A tryptophan sits in a helix of the target, a LuxR family transcriptional regulator from Muribaculaceae, amid a hydrophobic patch bordered by aspartates and arginines. This is the surface that our 94-residue minibinder faces. All structures and binding outcomes here come from computation, not measurement.

Target sequence: MRIVIVTADTARAVGLRWVINHYFELEANVVAPIASVASEIDDSDTGATVYMVDADVWCSMADFFIPRRQRTIVIGTRAGMFSTVQSEGDMVEELRSRIDGMSAIAVEQSLPGLSHREVEVLRHIALGHLNKEIADALGISINTVLSHRKNITAKLGIRSASGLSVYAMMNGYLSPVEIQ

Starting binder: SKAKKLIKLAKSDKLSKEEKKLARNFLVFIGFMFGYDVDMEDDSEEDFEEMENFLEDIEESEDQGESLKDMIEIALKAFKNQPRLYEGLEEIAQ

Co-folded model of the target and the binder:
């Protein structure tokens, strides 16, 4: 695993590289967010690449980041983003949690094209949870749960909860122990 | 509502093909940040309707009502060199 940091903020780049090198023993490369950056990023690497990118840079370079979104950490101050305005210890703890979460998703990559949120919804469906229970557990609206179910159904071609449960077990999302 | 205005902007005949793609990519970004993986490659009315419903859910949440404003501010920074898109986003931010 290697980390590519895409930011125009030099202090952010230096600070993040130091944190990654010091606490994670990972290769960290800094790349300027310029028009040619996509051609300069080596996608032929056989290892997993994780991107750390400023929110506005993500938006301006969306053609590059949309296909890679499940392995992208967005830097910003809003909820859901990785903040660089927190303590060193809090930054390290959050970054470790996000990297560990990305490793868990990589293990589940046998599922065709499901997002992280869709995988979470699939697990809840397979456990027999109601849409309201799923919404409460994930902190989202029932309408958003229904949209995720529609996307899952379309991607997998499976409409029944029992079919989704079997699919999740066969593809390693659930063990027979978890269902029992 | 900001959700309806964002969808209207992304569909606007005033925007070029390239500007419409940037606007759609911004909607996908919002989805990504809130755990909603949407595919808007083909501009289908169904995709726009689903995105609108999702954005309305965000906007109606008391804890997340300011979240669309924050996302629009990010877009304003990202698209400062896209005058028509910038102007449309600026009007929505008000």
């Amino acid at each position: 695993m290697r980390i590519v940091i895409v930011t125009a903020d030099t202090a952010r780049a230096v600070g993040l590289r130091w944190v990654i090198n010091h606490y994670f023993e990972l290769e960290a490369n800094v790349v300027a967010p310029i028009a040619s950056v996509a051609s300069e990023i080596d996608d032929s690497d056989t290892g997993a690449t994780v991107y750390m990118v400023d929110a506005d840079v993500w938006c301006s370079m969306a053609d590059f980041f949309i296909p890679r979104r499940q392995r992208t950490i967005v830097i910003g101050t809003r909820a859901g983003m990785f903040s660089t305005v927190q303590s060193e210890g809090d930054m390290v703890e959050e970054l470790r949690s996000r990297i560990d979460g990305m490793s868990a998703i990589a293990v589940e990559q046998s599922l065709p094209g499901l997002s992280h949120r869709e995988v979470e919804v699939l697990r809840h469906i397979a456990l027999g949870h109601l849409n309201k229970e799923i919404a409460d557990a994930l902190g989202i609206s029932i309408n958003t749960v229904l949209s995720h179910r529609k996307n899952i159904t379309a991607k997998l071609g499976i409409r029944s909860a029992s079919g989704l449960s079997v699919y999740a077990m066969m593809n390693g999302y659930l063990s027979p122990v978890e269902i029992q | 509502s900001k959700a309806k205005k964002l969808i209207k902007l992304a569909k606007s005949d005033k925007l070029s093909k390239e500007e419409k793609k940037l606007a759609r990519n911004f909607l996908v970004f919002i989805g990504f940040m809130f755990g909603y993986d949407v595919d808007m490659e083909d501009d289908s009315e169904e995709d726009f309707e689903e995105m609108e419903n999702f954005l309305e859910d965000i906007e109606e949440s008391e804890d997340q009502g300011e979240s669309l404003k924050d996302m629009i501010e990010i877009a304003l920074k990202a698209f400062k060199n896209q005058p028509r898109l910038y102007e449309g986003l600026e009007e929505i931010a008000q």

At the start, the binder's second helix lays Phe29 and Met33 on the patch around target Trp58, Val74 and Met81. Its fourth helix lies by target Asp56 and Arg78, while a loop and the third helix reach the target's C-terminal region. Each design is compared with the reference, the best design so far, which is initially this starting binder.

## Design 1: Y36I + M71Q

Y36I + M71Q gives a large predicted loss. In the reference, binder Tyr36 rests against target Ser147 and His148, and binder Met71 against target Arg78 and Met81. One mutation replaces a ring with a branched side chain, and the other makes a nonpolar contact polar. The variant cannot be placed reliably, so the cause stays open.

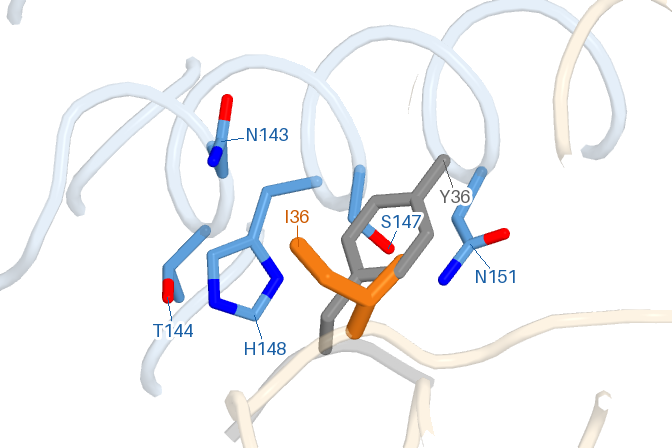
Y36I near target Ser147 and His148, with the old side chain gray, the new one orange and target residues blue. These views use one predicted model apiece and draw its polar contacts as dashes; some don't hold up in repeat predictions, and the text doesn't count them.

## Design 2: F26W + E46D

With F26W + E46D, the binder is far less likely to bind, by the model. Binder Phe26 only grazes target Cys59, as binder Glu46 does target Lys150. No dependable pose emerges, and such marginal contacts do not explain so large a drop.

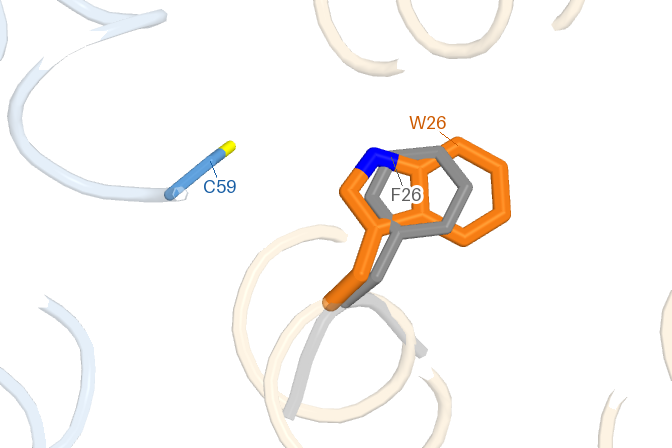
F26W beside target Cys59.

## Design 3: F29E + G35E

Predicted affinity decreases sharply with F29E + G35E, and the binding geometry becomes uncertain. Binder Phe29 normally nestles among target Ala55, Trp58, Cys59, Val74 and Met81, where burying a carboxylate would probably be costly. Binder Gly35 only skims target Arg117 and His148, but replacing a loop glycine could also strain the backbone.

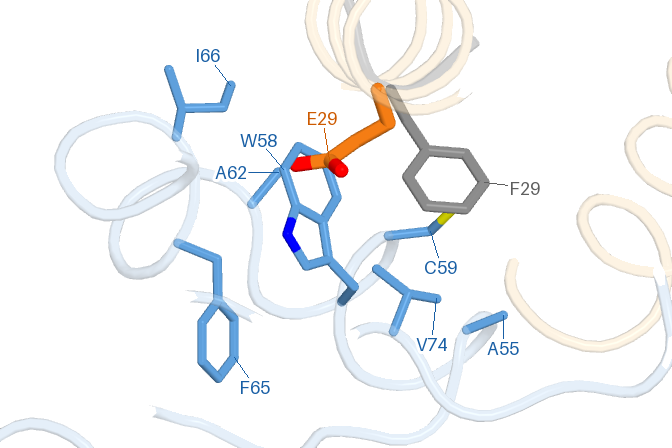
F29E laid onto the earlier pose, among target residues including Trp58, Cys59 and Val74.

## Design 4: D70L + A78D

D70L + A78D makes the modelled interaction much weaker, with no trustworthy pose. Binder Asp70 lies against target Arg78, and leucine removes the complementary charge. Binder Ala78 touches target Asp56, so an aspartate there would bring like charges together. Both mutations plausibly work against the local electrostatics.

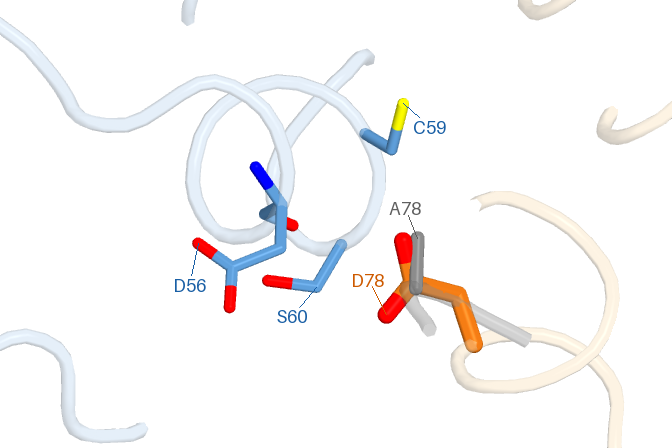
A78D near target Asp56, Cys59 and Ser60.

## Design 5: F26M + Y36K

F26M + Y36K leaves predicted affinity about the same. Binder Met26 now settles against target Cys59, while Lys36 holds none of the tyrosine's contacts. As the pose shifts, binder Leu22 and Asn25 pick up target Ser60, the latter with a hydrogen bond to its backbone. Asn25 leaves target Ile66, however, and Phe29 leaves target Ala55 and Val74. Gains and losses may cancel, and the reference stays.

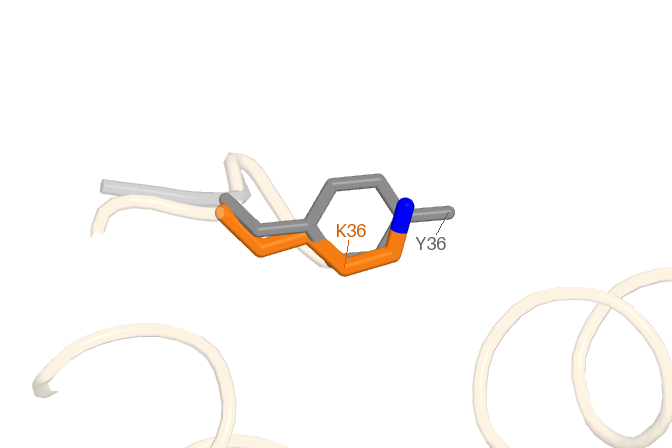
Y36K with the old binder laid onto the new pose and no target residue close enough to draw.

## Design 6: F29I + M71Q

The modelled interaction is essentially unchanged by F29I + M71Q. In a shifted pose, binder Ile29 keeps target Trp58 and Cys59 but trades the ring's other partners for Ala62 and Ile66. Binder Met33 also reaches target Trp58, while Gln71 only brushes target Met81.

Position 29 thus seems to accept another hydrophobic shape. M71Q is tolerated here, which casts suspicion on Y36I, or on the pairing, in design 1.

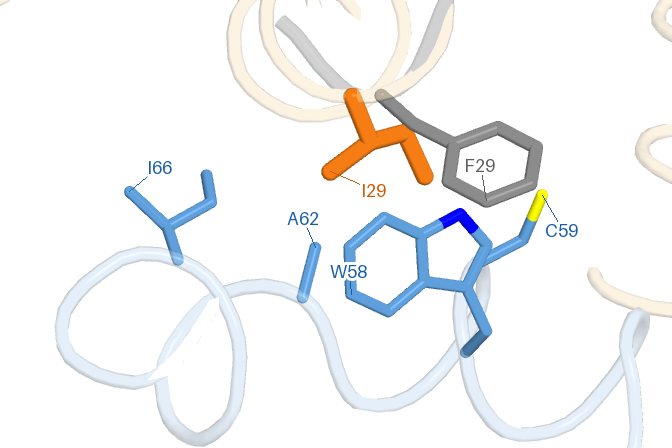
F29I by target Trp58, Cys59, Ala62 and Ile66, with the old binder laid onto the new pose.

## Design 7: N53T + D70W

N53T + D70W brings a large predicted loss. Binder Trp70 keeps target Arg78 and adds Met81, while Thr53 loses the asparagine's faint contact with target Asn143. The binder moves, with both Phe29 and Met33 coming off target Val74. The indole may gain contact at the expense of the central packing and, like Leu70 earlier, it offers the arginine no negative charge.

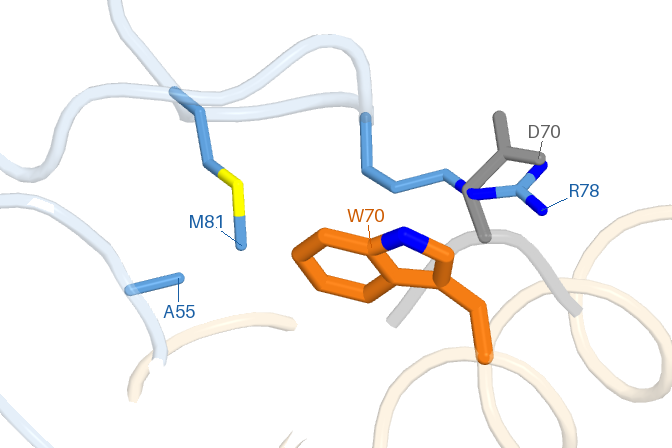
D70W near target Ala55, Arg78 and Met81.

## Design 8: M33A + D57L

After M33A + D57L, the model rates binding as much less likely. Binder Met33 had reached target Val74 and Met81, whereas alanine, in an altered pose, scarcely meets target Ala79. Binder Leu57 cannot make the aspartate's hydrogen bonds to target Ser141 and Thr144. Hydrophobic packing and polar anchoring disappear together, and either could matter.

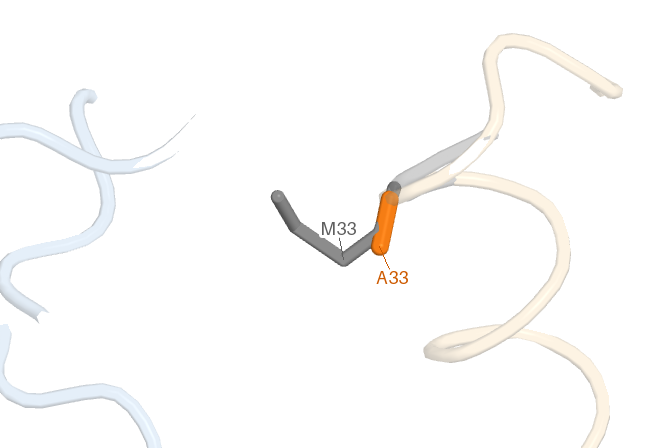
M33A with the old binder laid onto the new pose and no target residue within drawing range.

## Design 9: N53D + D57E

Predicted affinity decreases with N53D + D57E. Neither new side chain holds a steady contact, and the shifted pose separates binder Ile74 from target Met81. Glutamate keeps the charge of binder Asp57 but not its hydrogen bonds to target Ser141 and Thr144. Side-chain length may therefore matter here, although the added charge at binder position 53 could contribute.

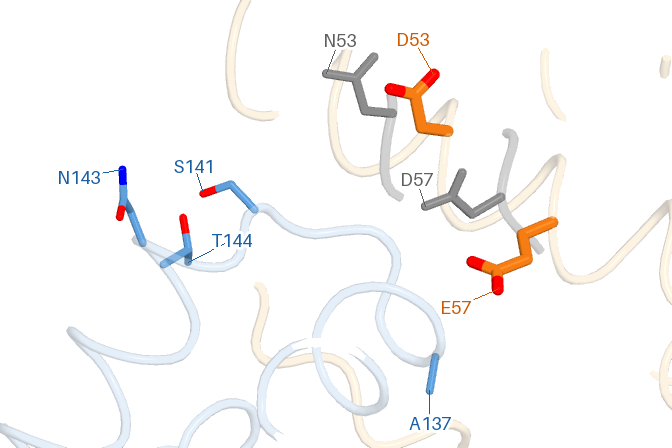
N53D and D57E near target Ser141, Asn143 and Thr144.

## Design 10: D37A + E50L

The modelled interaction gets weaker with D37A + E50L. Binder Asp37 had formed salt bridges with target Arg69 and Lys155, and binder Glu50 with target Lys150. In the new pose, Ala37 is only marginally in touch with target Thr153 and Arg159, and Leu50 with Arg159. Removing acids from this basic surface is a likely cause, though Phe29 also slips off target Ala55.

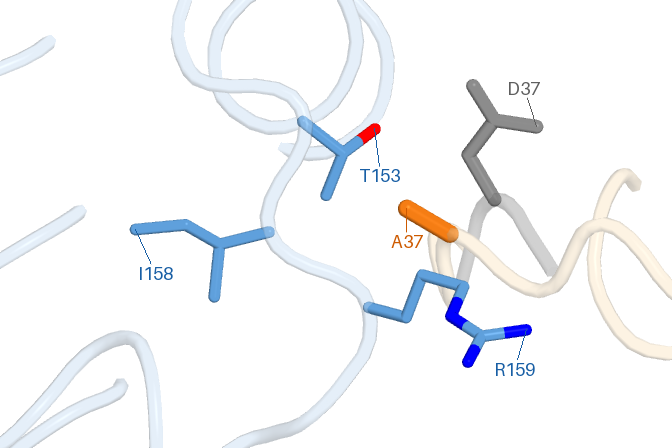
D37A near target Thr153, Ile158 and Arg159, with the old binder laid onto the new pose.

## Design 11: Y36F + E46R

Y36F + E46R produces no real predicted change and is not kept. Binder Phe36 lets go of target Ser147 and His148, and Arg46 loses the glutamate's slight contact with target Lys150. Together with design 5, this suggests that the tyrosine's contacts are dispensable, so their loss alone would not explain design 1.

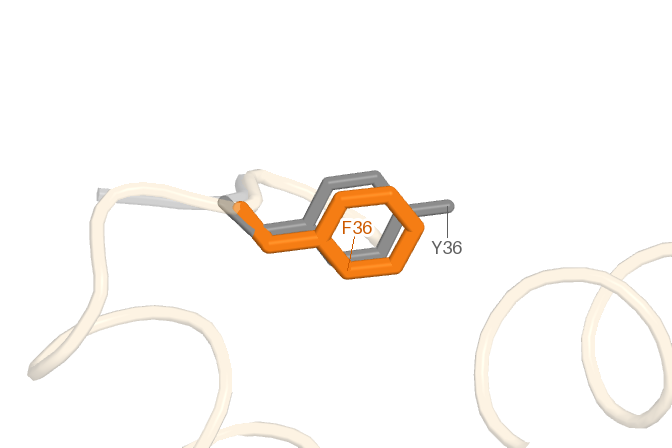
Y36F with the old binder laid onto the new pose and no target residue near enough to show.

## Design 12: M71E + K77Y

By the model, M71E + K77Y is far less likely to bind, and no convincing pose is found. Tyrosine cannot reproduce the salt bridge from binder Lys77 to target Asp56. Glutamate at binder position 71 would put a charge beside target Met81, which may be harder to accommodate than neutral glutamine, even with target Arg78 nearby.

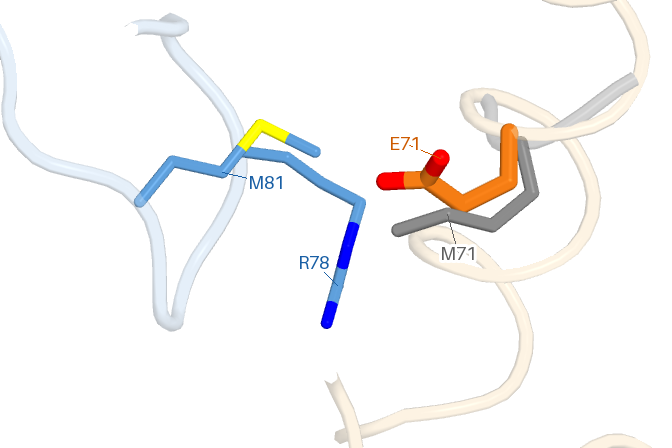
M71E laid onto the earlier pose, beside target Arg78 and Met81.

## Design 13: F32W + F79Y

Predicted affinity increases with F32W + F79Y. Where binder Phe32 met only target Arg69, the broader indole also covers Trp58, Thr72 and Val74. Binder Tyr79 keeps its ring against target Cys59 and adds a hydrogen bond to that residue's backbone. Binder Met71 loses target Arg78.

Each mutation preserves an aromatic contact while extending it, so both may contribute. This design becomes the reference.

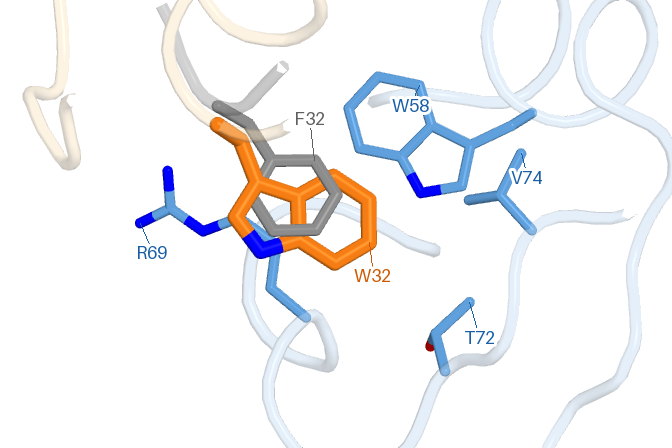
F32W among target Trp58, Arg69, Thr72 and Val74.

## Design 14: D39V + N53E

D39V + N53E leaves the modelled interaction about as strong as in the new reference. Valine removes the salt bridge that binder Asp39 makes there with target Arg69, and the pose shifts. Binder position 53 has no lasting contact before or after. The bridge appears expendable, but neither mutation is carried forward.

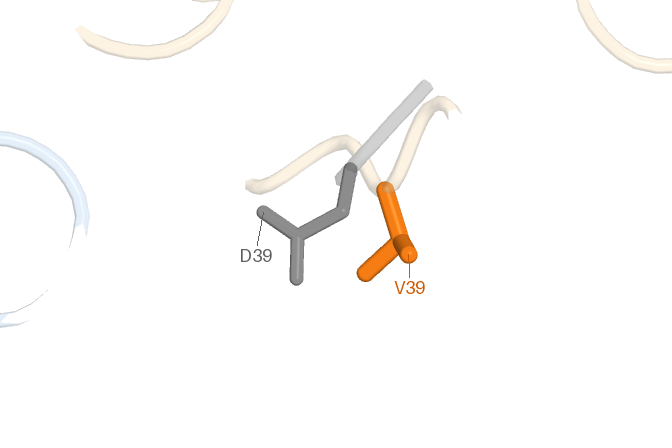
D39V with the old binder laid onto the new pose and no target residue close enough to appear.

## Design 15: F34L + I74R

A large predicted loss follows F34L + I74R, and the binder's placement becomes unreliable. Binder Ile74 fits against target Ala55, Asp56 and Met81. Arginine might pair with the aspartate, but it is probably too long and polar for this spot, which is also near target Arg78. Binder Phe34 has no stable target contact, although changing it could affect the binder's own fold.

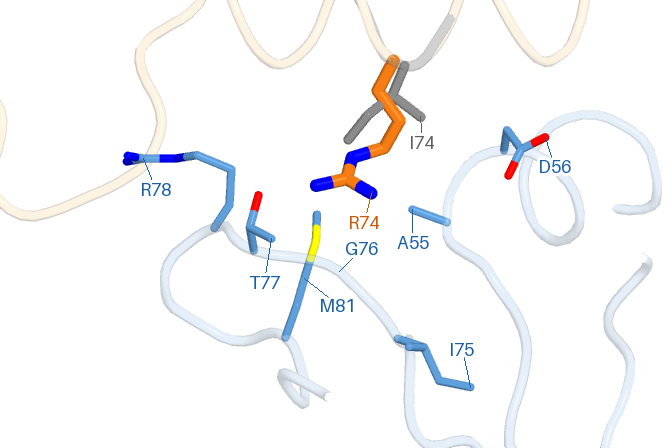
I74R laid onto the earlier pose, near target residues including Ala55, Asp56, Arg78 and Met81.

## Design 16: F34Y + D39V

With F34Y + D39V, the modelled interaction gets stronger. Binder Tyr34 rests on target Ala79, a contact the phenylalanine lacked. Val39 gives up the bridge to target Arg69 and only grazes Arg159. As the pose shifts, binder Trp32 exchanges target Trp58 and Val74 for Gln70 and Lys150, and binder Asp37 gains target Thr153.

D39V brought no predicted gain in design 14, which points toward Tyr34, though neither mutation appears alone. Both are kept.

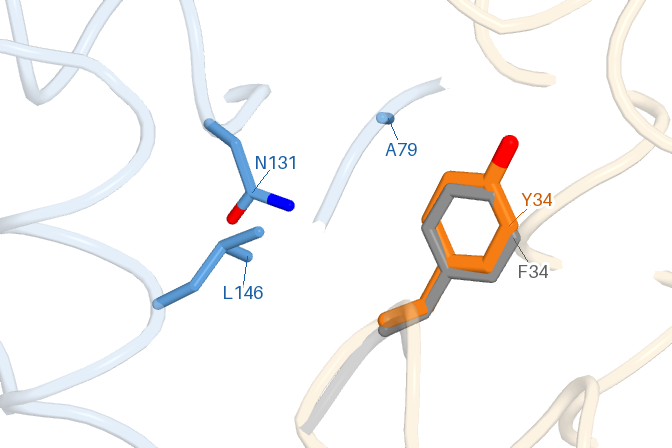
F34Y near target Ala79, Asn131 and Leu146, with the old binder laid onto the new pose.

## The final binder and its target

The best design overall is design 16, carrying F32W + F34Y + D39V + F79Y. Its interface is modelled with confidence, and its predicted affinity is far higher than the starting binder's.

Final binder: SKAKKLIKLAKSDKLSKEEKKLARNFLVFIGWMYGYDVVMEDDSEEDFEEMENFLEDIEESEDQGESLKDMIEIALKAYKNQPRLYEGLEEIAQ

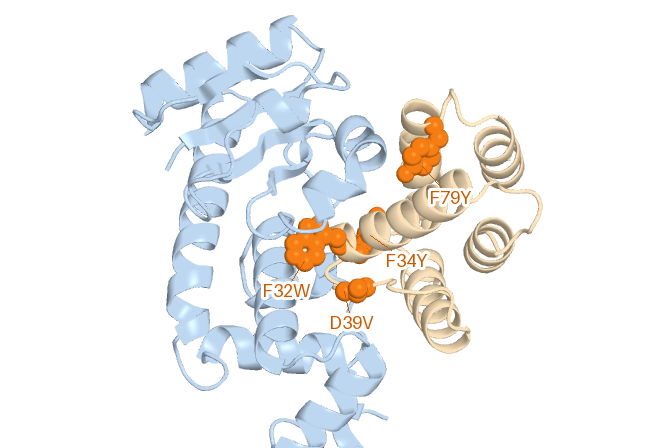
The final complex, with the target pale blue, the binder pale orange and side chains that differ from the start as orange spheres.

The predictions favor a hydrophobic center, with binder Phe29, Met33 and Ile74 covering the patch formed by target Ala55, Trp58, Val74 and Met81. Next to it, binder Asn25 and Val28 lie on target Ile66. Around the rim, the model prefers aromatics with a polar group: Trp32 against target Arg69, Tyr34 on target Ala79, and Tyr79 hydrogen-bonded to the backbone of target Cys59.

The favored peripheral charges complement the target. Binder Asp37, Glu50 and Asp70 pair with target Arg69, Arg159 and Arg78, respectively, while binder Lys21 pairs with target Asp63 and Lys77 lies against target Asp56. Aspartate also remains the safest choice at binder position 57, although its early hydrogen bonds are absent from the final pose.

Since the mutations came in pairs, the cautions are inferences. The predictions argue against charges at binder positions 29, 71 and 74, a small side chain at 33, an acid at 78 facing target Asp56, and hydrophobic replacements for the acids that face the target's arginines at binder positions 37, 50 and 70.